Reading the interface of a minibinder against an OmpA family protein

The binder covers an exposed strand edge and the neighbouring helices of its target, an OmpA family protein from Gammaproteobacteria. This surface offers backbone hydrogen bonds beside a hydrophobic patch with a charged rim. The 91-residue binder lays its first strand along the edge and rests its first and third helices on the patch. All structures and binding outcomes here come from computation, not measurement.

Target sequence: PTMASRLAATGITHSRLEGHTDNYGEDSYNEALSLKRANSVADAWAEGAHVPRSNLVTRGLGKKYPIASNDTAAGRAENRRVTVVISTP

Starting binder sequence: SSKSYIIKLIIFFGGKPLKARLTVPENKNTDPDSENARNILILVAIGYYALFMKDEGKEPSPEIEELFKKISEAKTLKEAKKLMKELLNKI

Backbone model:
């Protein structure tokens, strides 16, 4: 059995990848950049783990959801991220 | 060239998240497909190990444990892909 079929047997059917940026730059630029980051991760995941790419939902959320202060370099580095969320039922 | 960013993996097992973090280097201007893809595969392997442990209810064999260790230490994308394929054939 493939890894994809084993994952389906566990109830994991989809994964969500959410790209984020710091607050530097315009909203539309950051949404595109964050989507590019999420797609890059999803593409590598699908290829490397033989998961159907269609099971990986990507979103570019730009600078909308910071998790750290944008007033410091360290905080901005934390905000520049791709979050991969895997859920079981 | 892109700035570095962090890959955060969150896996929910009935409400308890398993989190892992990987920093993707900013602007290496060199071989982004190998370094970033290798690191992404390592993170994916960690996620699969966690799922395997939860769903099977037992510790993996020493052979499978060694594969996870080798993937985590892979230095090239080619090596990581080879090891991931071997892992998928055994689980």
């Amino acid at each position: 059995p493939t890894m994809a079929s084993r994952l389906a047997a566990t109830g994991i059917t989809h994964s969500r990848l959410e790209g984020h940026t710091d607050n530097y730059g315009e909203d539309s630029y950051n949404e595109a950049l964050s989507l590019k980051r999420a797609n890059s991760v999803a593409d590598a995941w699908a290829e490397g783990a033989h998961v159907p790419r269609s099971n990986l939902v990507t979103r570019g959320l730009g600078k909308k959801y910071p998790i750290a202060s944008n007033d410091t370099a360290a905080g901005r580095a934390e905000n520049r991220r791709v979050t991969v969320v895997i859920s079981t039922p | 060239s892109s700035k570095s960013y962090i890959i955060k993996l969150i896996i929910f097992f009935g409400g308890k998240p398993l989190k892992a973090r990987l920093t993707v280097p900013e602007n290496k201007n060199t071989d982004p497909d190998s370094e970033n893809a290798r690191n992404i595969l390592i993170l994916v392997a960690i996620g699969y190990y966690a799922l395997f442990m939860k769903d099977e209810g037992k510790e993996p064999s020493p052979e499978i444990e060694e594969l996870f260790k080798k993937i985590s230490e892979a230095k090239t994308l080619k090596e990581a892909k080879k090891l991931m394929k071997e892992l998928l054939n055994k689980i």

Each variant makes one or more swaps in the template, the best design so far. Swapped residues always belong to the binder.

Binder K8, in the first strand, forms a salt bridge with target E78 and leans on target R81. Is K8N good or bad for predicted binding?

Result: Good, and this becomes the template. N8 gives up both contacts but keeps the backbone hydrogen bonds to target V82 and V84. The salt bridge seems dispensable, though the contacts do not explain the gain.

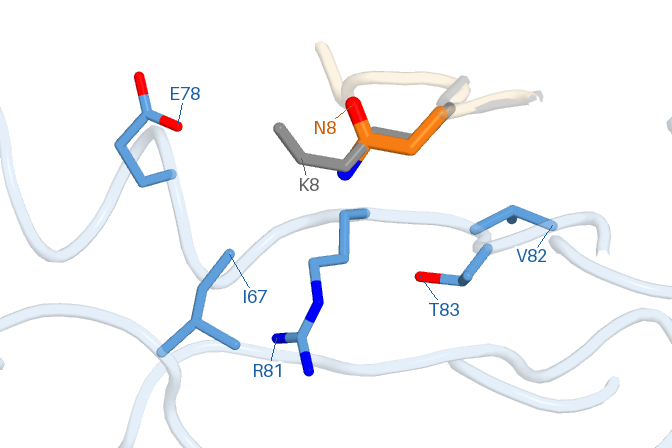
K8N near target E78, R81 and V82, with the old side chain gray, the new one orange and target residues blue. In every panel, a dashed line is a polar contact in that particular model; the text goes by what most predictions agree on, which may be fewer bonds.

In the same strand, Y5 rests against target R37, R80 and V82, and I7 against target V41. Does Y5P/I7K hurt or help predicted binding?

Result: It hurts greatly, leaving no reliable placement for the binder. Proline may distort the strand, and lysine may bury a charge among hydrophobic residues.

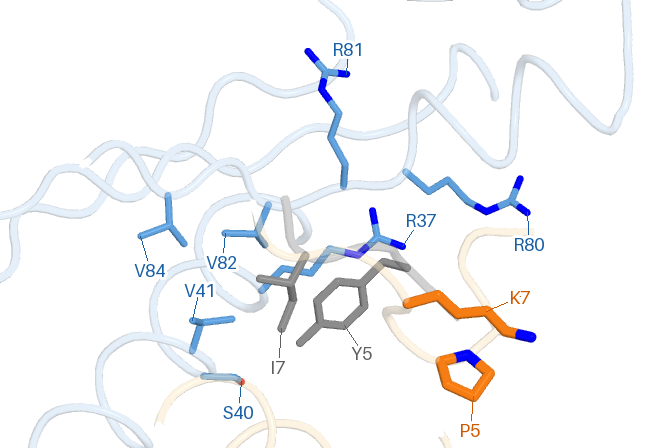
Y5P/I7K laid onto the earlier pose, near target R37, V41, R80 and V82.

Loop residue E26 makes a salt bridge with target R37. Is E26D predicted to be deleterious to binding?

Result: Yes, deleterious. D26 keeps the bridge, while binder K3 now sits against the like-charged target R80. That repulsion, or aspartate's shorter reach, may account for the loss.

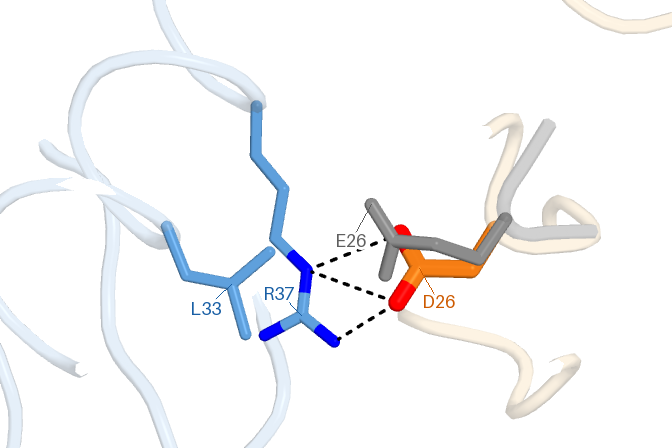
E26D beside target L33 and R37.

Strand residue I7 contacts target V41. Will I7Y let the modelled binder engage the target more strongly?

Result: No, far less strongly, and its position becomes uncertain. The space beside the paired strands is probably too tight for an aromatic ring.

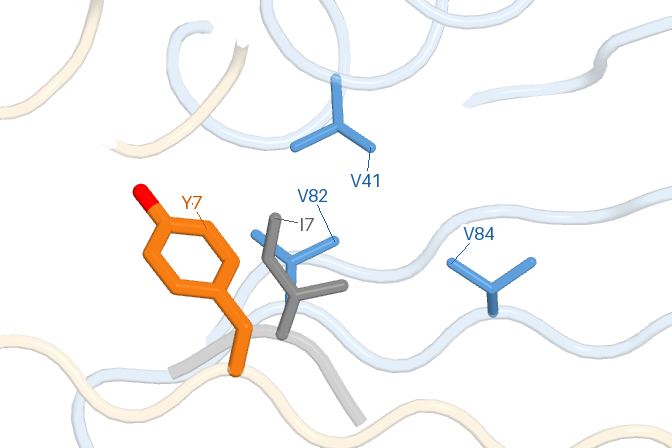
I7Y among target V41, V82 and V84.

Next to I7 and its contact with target V41, N8 bonds through its backbone to target V82 and V84. What is the expected affinity change for I7V/N8S?

Result: None to speak of, so the template stays. V7 and S8 preserve these contacts, plausibly because valine is also branched and hydrophobic, and backbone pairing does not require asparagine.

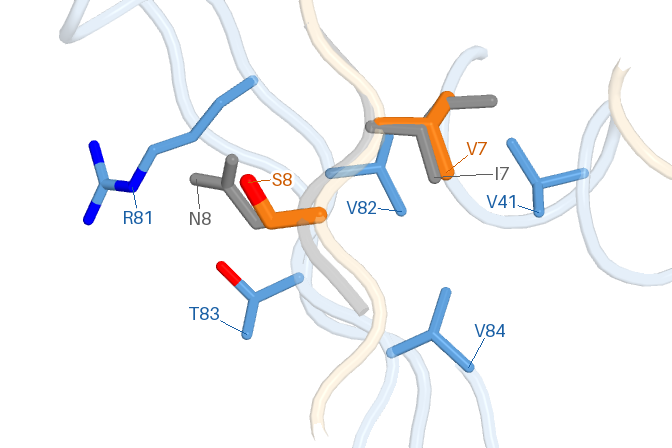
I7V/N8S with target V41, V82 and V84.

Strand residue I6 touches target E78 and R81, while G47 in the first helix has no lasting target contact. Does I6K/G47V undermine the template's predicted binding?

Result: No, it keeps pace, but is not adopted. K6 loses target R81 while retaining target E78 and its backbone bonds, and V47 reaches target I12. Both swaps may matter little, or they may cancel.

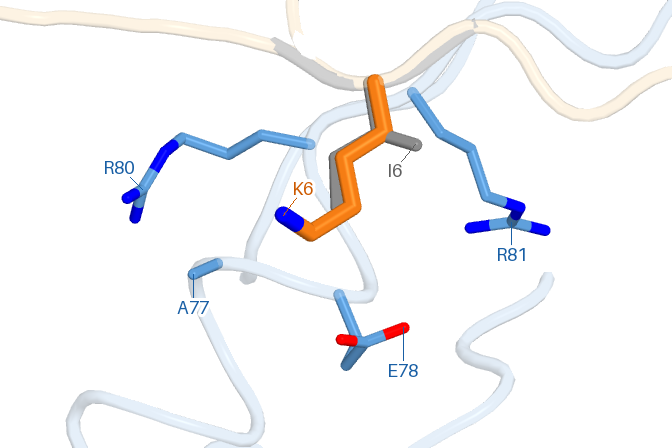
I6K near target E78, R80 and R81.

I10 pairs its backbone with target V84 and I86, and V44 in the first helix sits against target W45. Is I10K/V44T good or bad for predicted binding?

Result: Bad, and no dependable bound arrangement emerges. Both swaps add polarity around a hydrophobic surface, a likely cost that cannot be assigned to either alone.

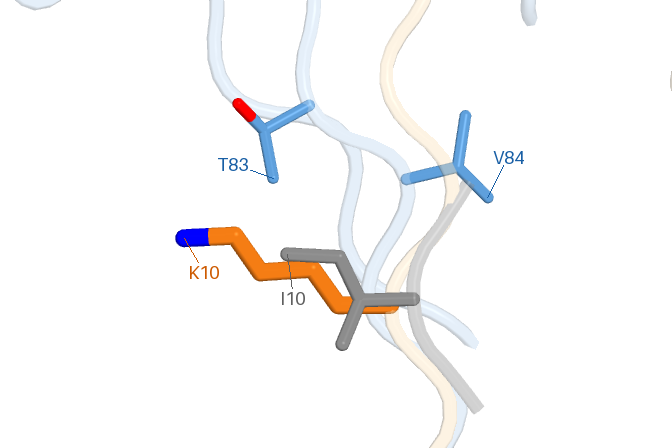
I10K beside target T83 and V84.

M84, in the third helix, only grazes target G48. Does M84L hurt or help predicted binding?

Result: Neither, and the template stands. L84 has no persistent target contact, suggesting that little rides on this conservative swap.

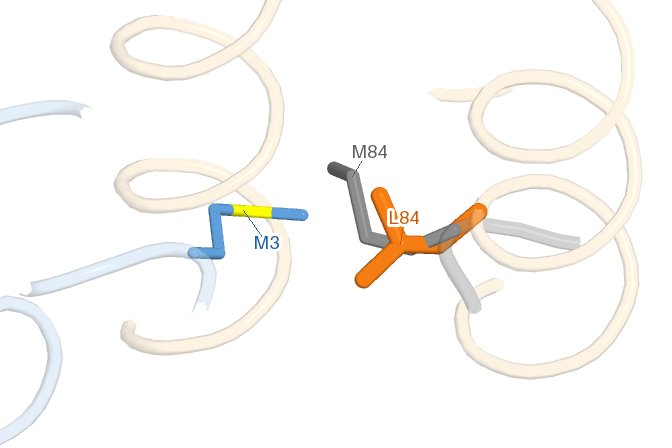
M84L near target M3, with the old binder laid onto the new pose.

In the first helix, L41 covers target G48, while Y48 touches target I12 and A49 and hydrogen-bonds to target W45. Is L41A/Y48H predicted to be deleterious to binding?

Result: No, it is neutral, and is not carried forward. Both positions lose steady contact and the binder shifts. The contacts do not explain why this costs so little.

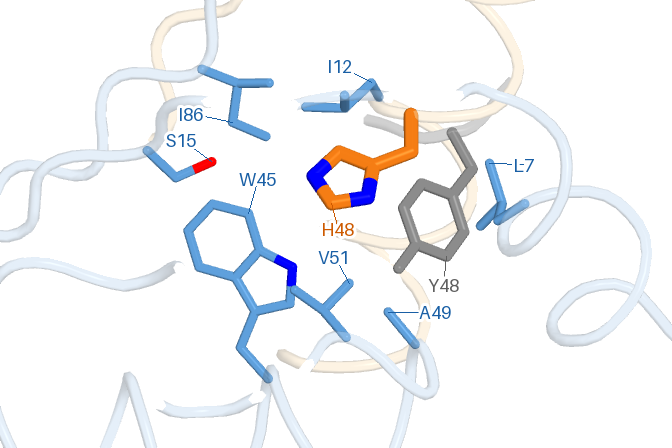
Y48H among target L7, I12, W45 and A49.

Loop residue P32 makes no consistent target contact, and L51 in the first helix brushes target L7, I12 and T88. Will P32I/L51M let the modelled binder engage more strongly?

Result: Yes, far more strongly, and this becomes the template. I32 settles on target S40 and V41, M51 meets target L7, and binder T30 gains contacts with target K36 and S40. Replacing proline may let the loop lie along the target helix, while flexible methionine may fit its patch better. Their shares of the gain are unknown.

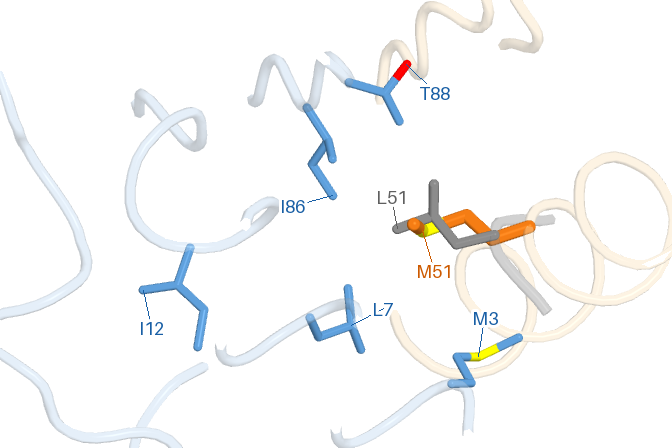
L51M among target L7, I12, I86 and T88.

K81, in the third helix, forms a salt bridge with target E47, touches target G48 and makes a backbone hydrogen bond with target H50. What is the expected affinity change for K81Y?

Result: A large decrease. Y81 contacts target G48 and H50, but the bridge disappears, as does another between binder D55 and target R6. Positive charge here probably helps anchor the helices.

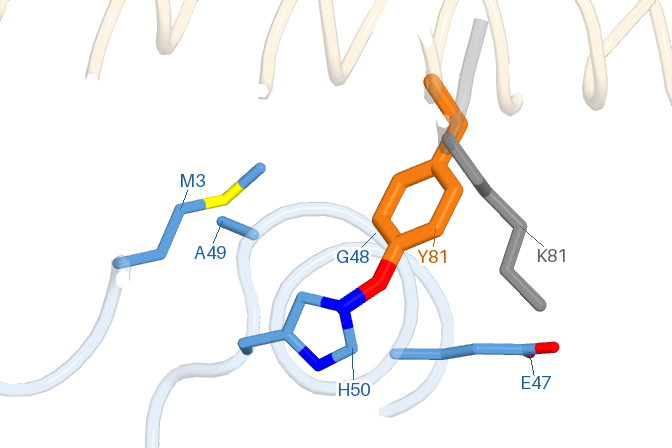
K81Y beside target E47, G48 and H50.

In the first strand, L9 contacts target W45, V84 and I86, while F12 lies on target V85 and pairs with the backbone of target I86. Does L9F/F12K undermine the template's predicted binding?

Result: No, it builds on it greatly and becomes the template. F9 keeps only target V84. K12 retains the old contacts, reaches target S87 and adds backbone pairing with target T88, while binder Y48 gains a hydrogen bond to target W45. The longer strand pairing may explain the gain, though neither swap is isolated.

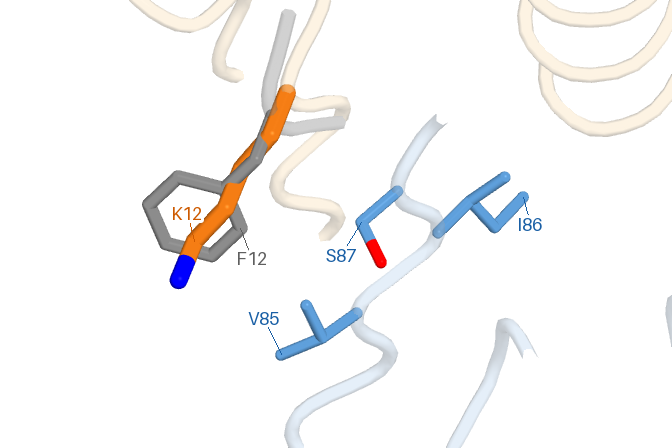
F12K alongside target V85, I86 and S87.

L41 now covers target G48 and A49. The binder's last residue, I91, nestles against target M3, A4 and L7, with a backbone bond to that methionine. Is L41S/I91F good or bad for predicted binding?

Result: Very bad. S41 keeps only target G48, F91 finds no stable contact, and the pairing with target T88 is lost. Since an earlier variant tolerates alanine at position 41, the detached tail is a plausible but unproven cause.

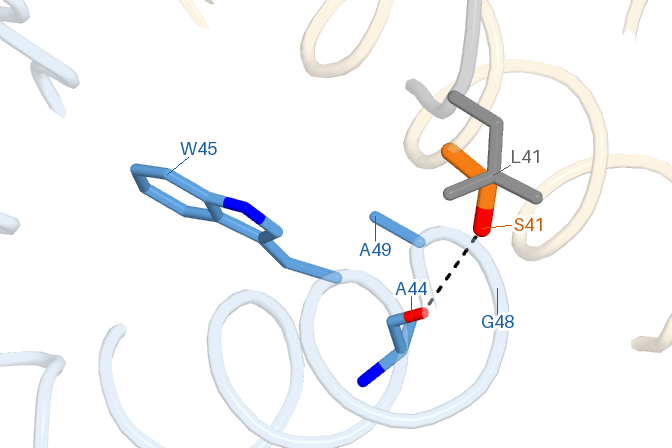
L41S near target A44, W45, G48 and A49.

N8 holds target V82 and V84 through its backbone. Does N8D hurt or help predicted binding?

Result: Neither, so N8 stays. D8 makes the same bonds, and the position appears to accept a small polar side chain even with a negative charge.

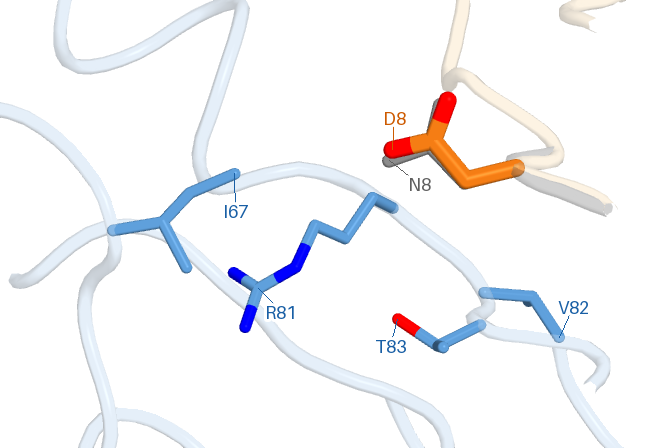
N8D near target R81, V82 and T83.

Y5 lies against target R37, R80 and V82, and F52 in the first helix touches target M3. Is Y5R/F52Q predicted to be deleterious to binding?

Result: Yes, severely, and the binder cannot be placed with confidence. Both aromatic rings are gone, and R5 would probably face repulsion from the target's arginines.

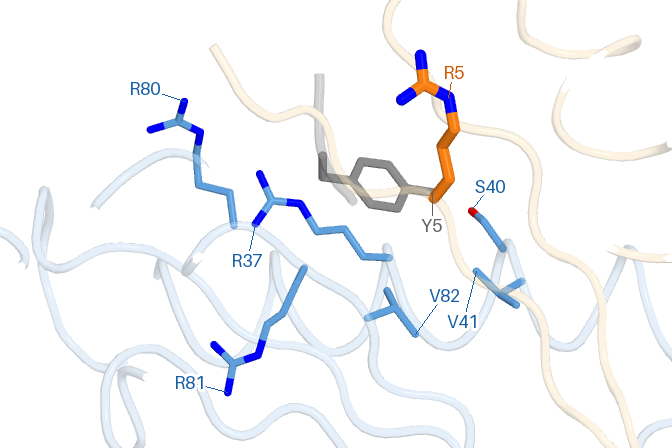
Y5R laid onto the earlier pose, near target R37, R80 and V82.

Strand residue S4 skims target R80, and L41 sits over target G48 and A49. Will S4A/L41F let the modelled binder engage more strongly?

Result: No, far less strongly. Binder A4 gains a backbone hydrogen bond to target R80, but F41 loses target A49, and hydrogen bonds to target W45 and T88 vanish elsewhere. The ring may wedge the helices apart, although S4A could contribute.

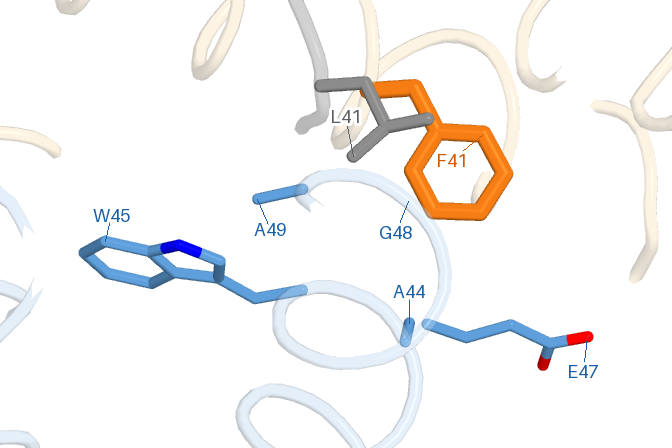
L41F beside target A44, W45, G48 and A49.

Y5 spans target R37, R80 and V82, while L41 meets the target helix at G48 and A49. What is the expected affinity change for Y5A/L41T?

Result: A large decrease, with no trustworthy model of the complex. Shrinking both side chains probably removes too much packing surface.

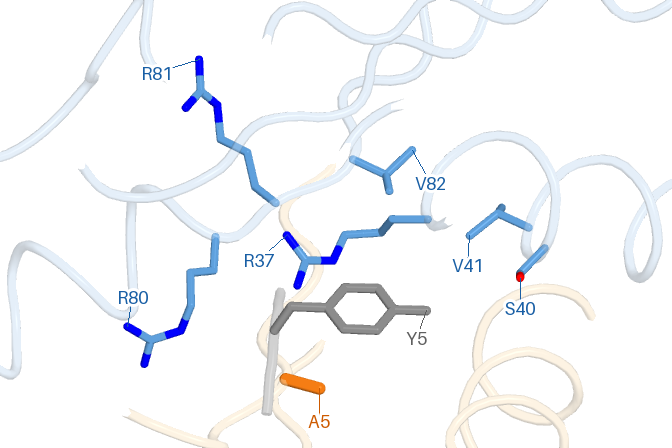
Y5A among target R37, V41, R80 and V82.

I7 touches target V41, and L88 in the third helix touches target A4. Does I7F/L88W undermine the template's predicted binding?

Result: Yes, badly, and the bound arrangement is unresolved. As with I7Y, crowding at position 7 is likely, though tryptophan's bulk may add to it.

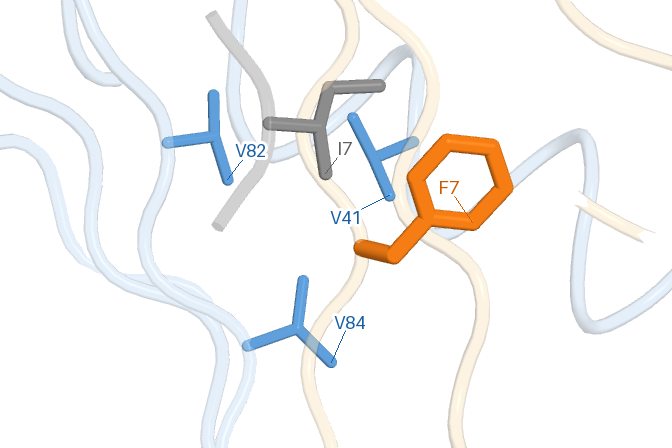
I7F laid onto the earlier pose, near target V41, V82 and V84.

N8 pairs with target V82 and V84, while K12 lies along target V85 and S87 and pairs with target I86 and T88. Is N8W/K12M good or bad for predicted binding?

Result: Bad. W8 adds contact with target R81, but M12 loses target V85 and the backbone bond to target T88. Fraying at this end of the strand may outweigh the added packing.

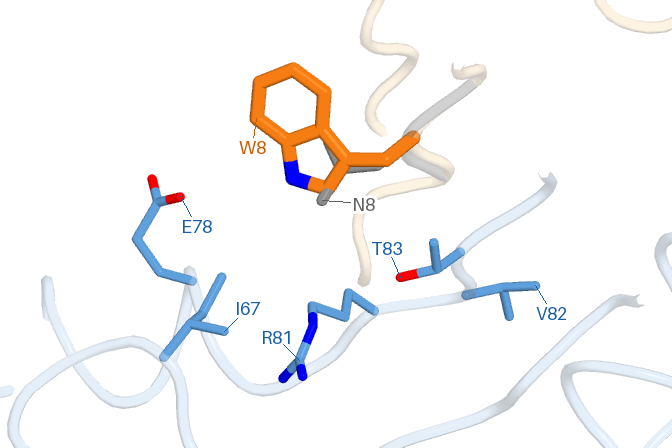
N8W near target I67, E78, R81 and T83.

The best design overall is K8N/L9F/F12K/P32I/L51M. It is predicted to bind far better than the start, with a confidently modelled interface.

Final binder sequence: SSKSYIINFIIKFGGKPLKARLTVPENKNTDIDSENARNILILVAIGYYAMFMKDEGKEPSPEIEELFKKISEAKTLKEAKKLMKELLNKI

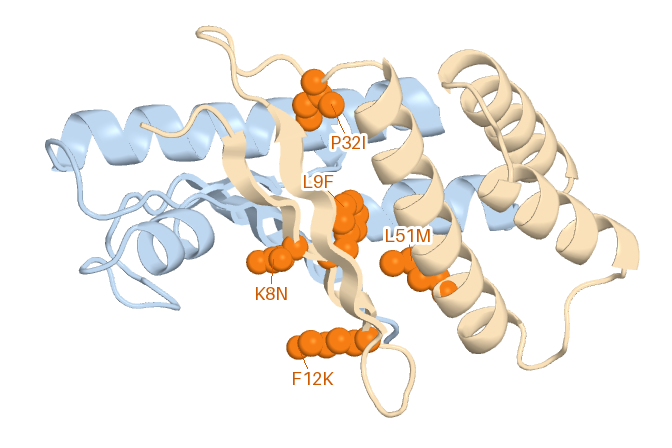
The final complex, with the target pale blue, the binder pale orange and side chains that differ from the start as orange spheres.

The predictions favor a binder strand paired along the target from R80 to T88. On that strand, they favor tyrosine at position 5, a compact branched hydrophobe at 7, a small polar residue at 8, and phenylalanine at 9 together with lysine at 12. Beyond it, they favor the pair of binder I32 and M51, facing target V41 and L7 respectively, along with binder E26 opposite target R37 and binder K81 opposite target E47. Aliphatic residues at binder positions 10, 41, 44 and 91 look safest, though that evidence comes from paired swaps, and one variant tolerates alanine at 41.

The predictions argue against an aromatic ring at binder position 7, a shorter acid at 26 and trading the charge at 81 for tyrosine. With less certainty about the individual swaps, they also argue against replacing binder Y5, loosening the binder's tail or shortening the strand pairing.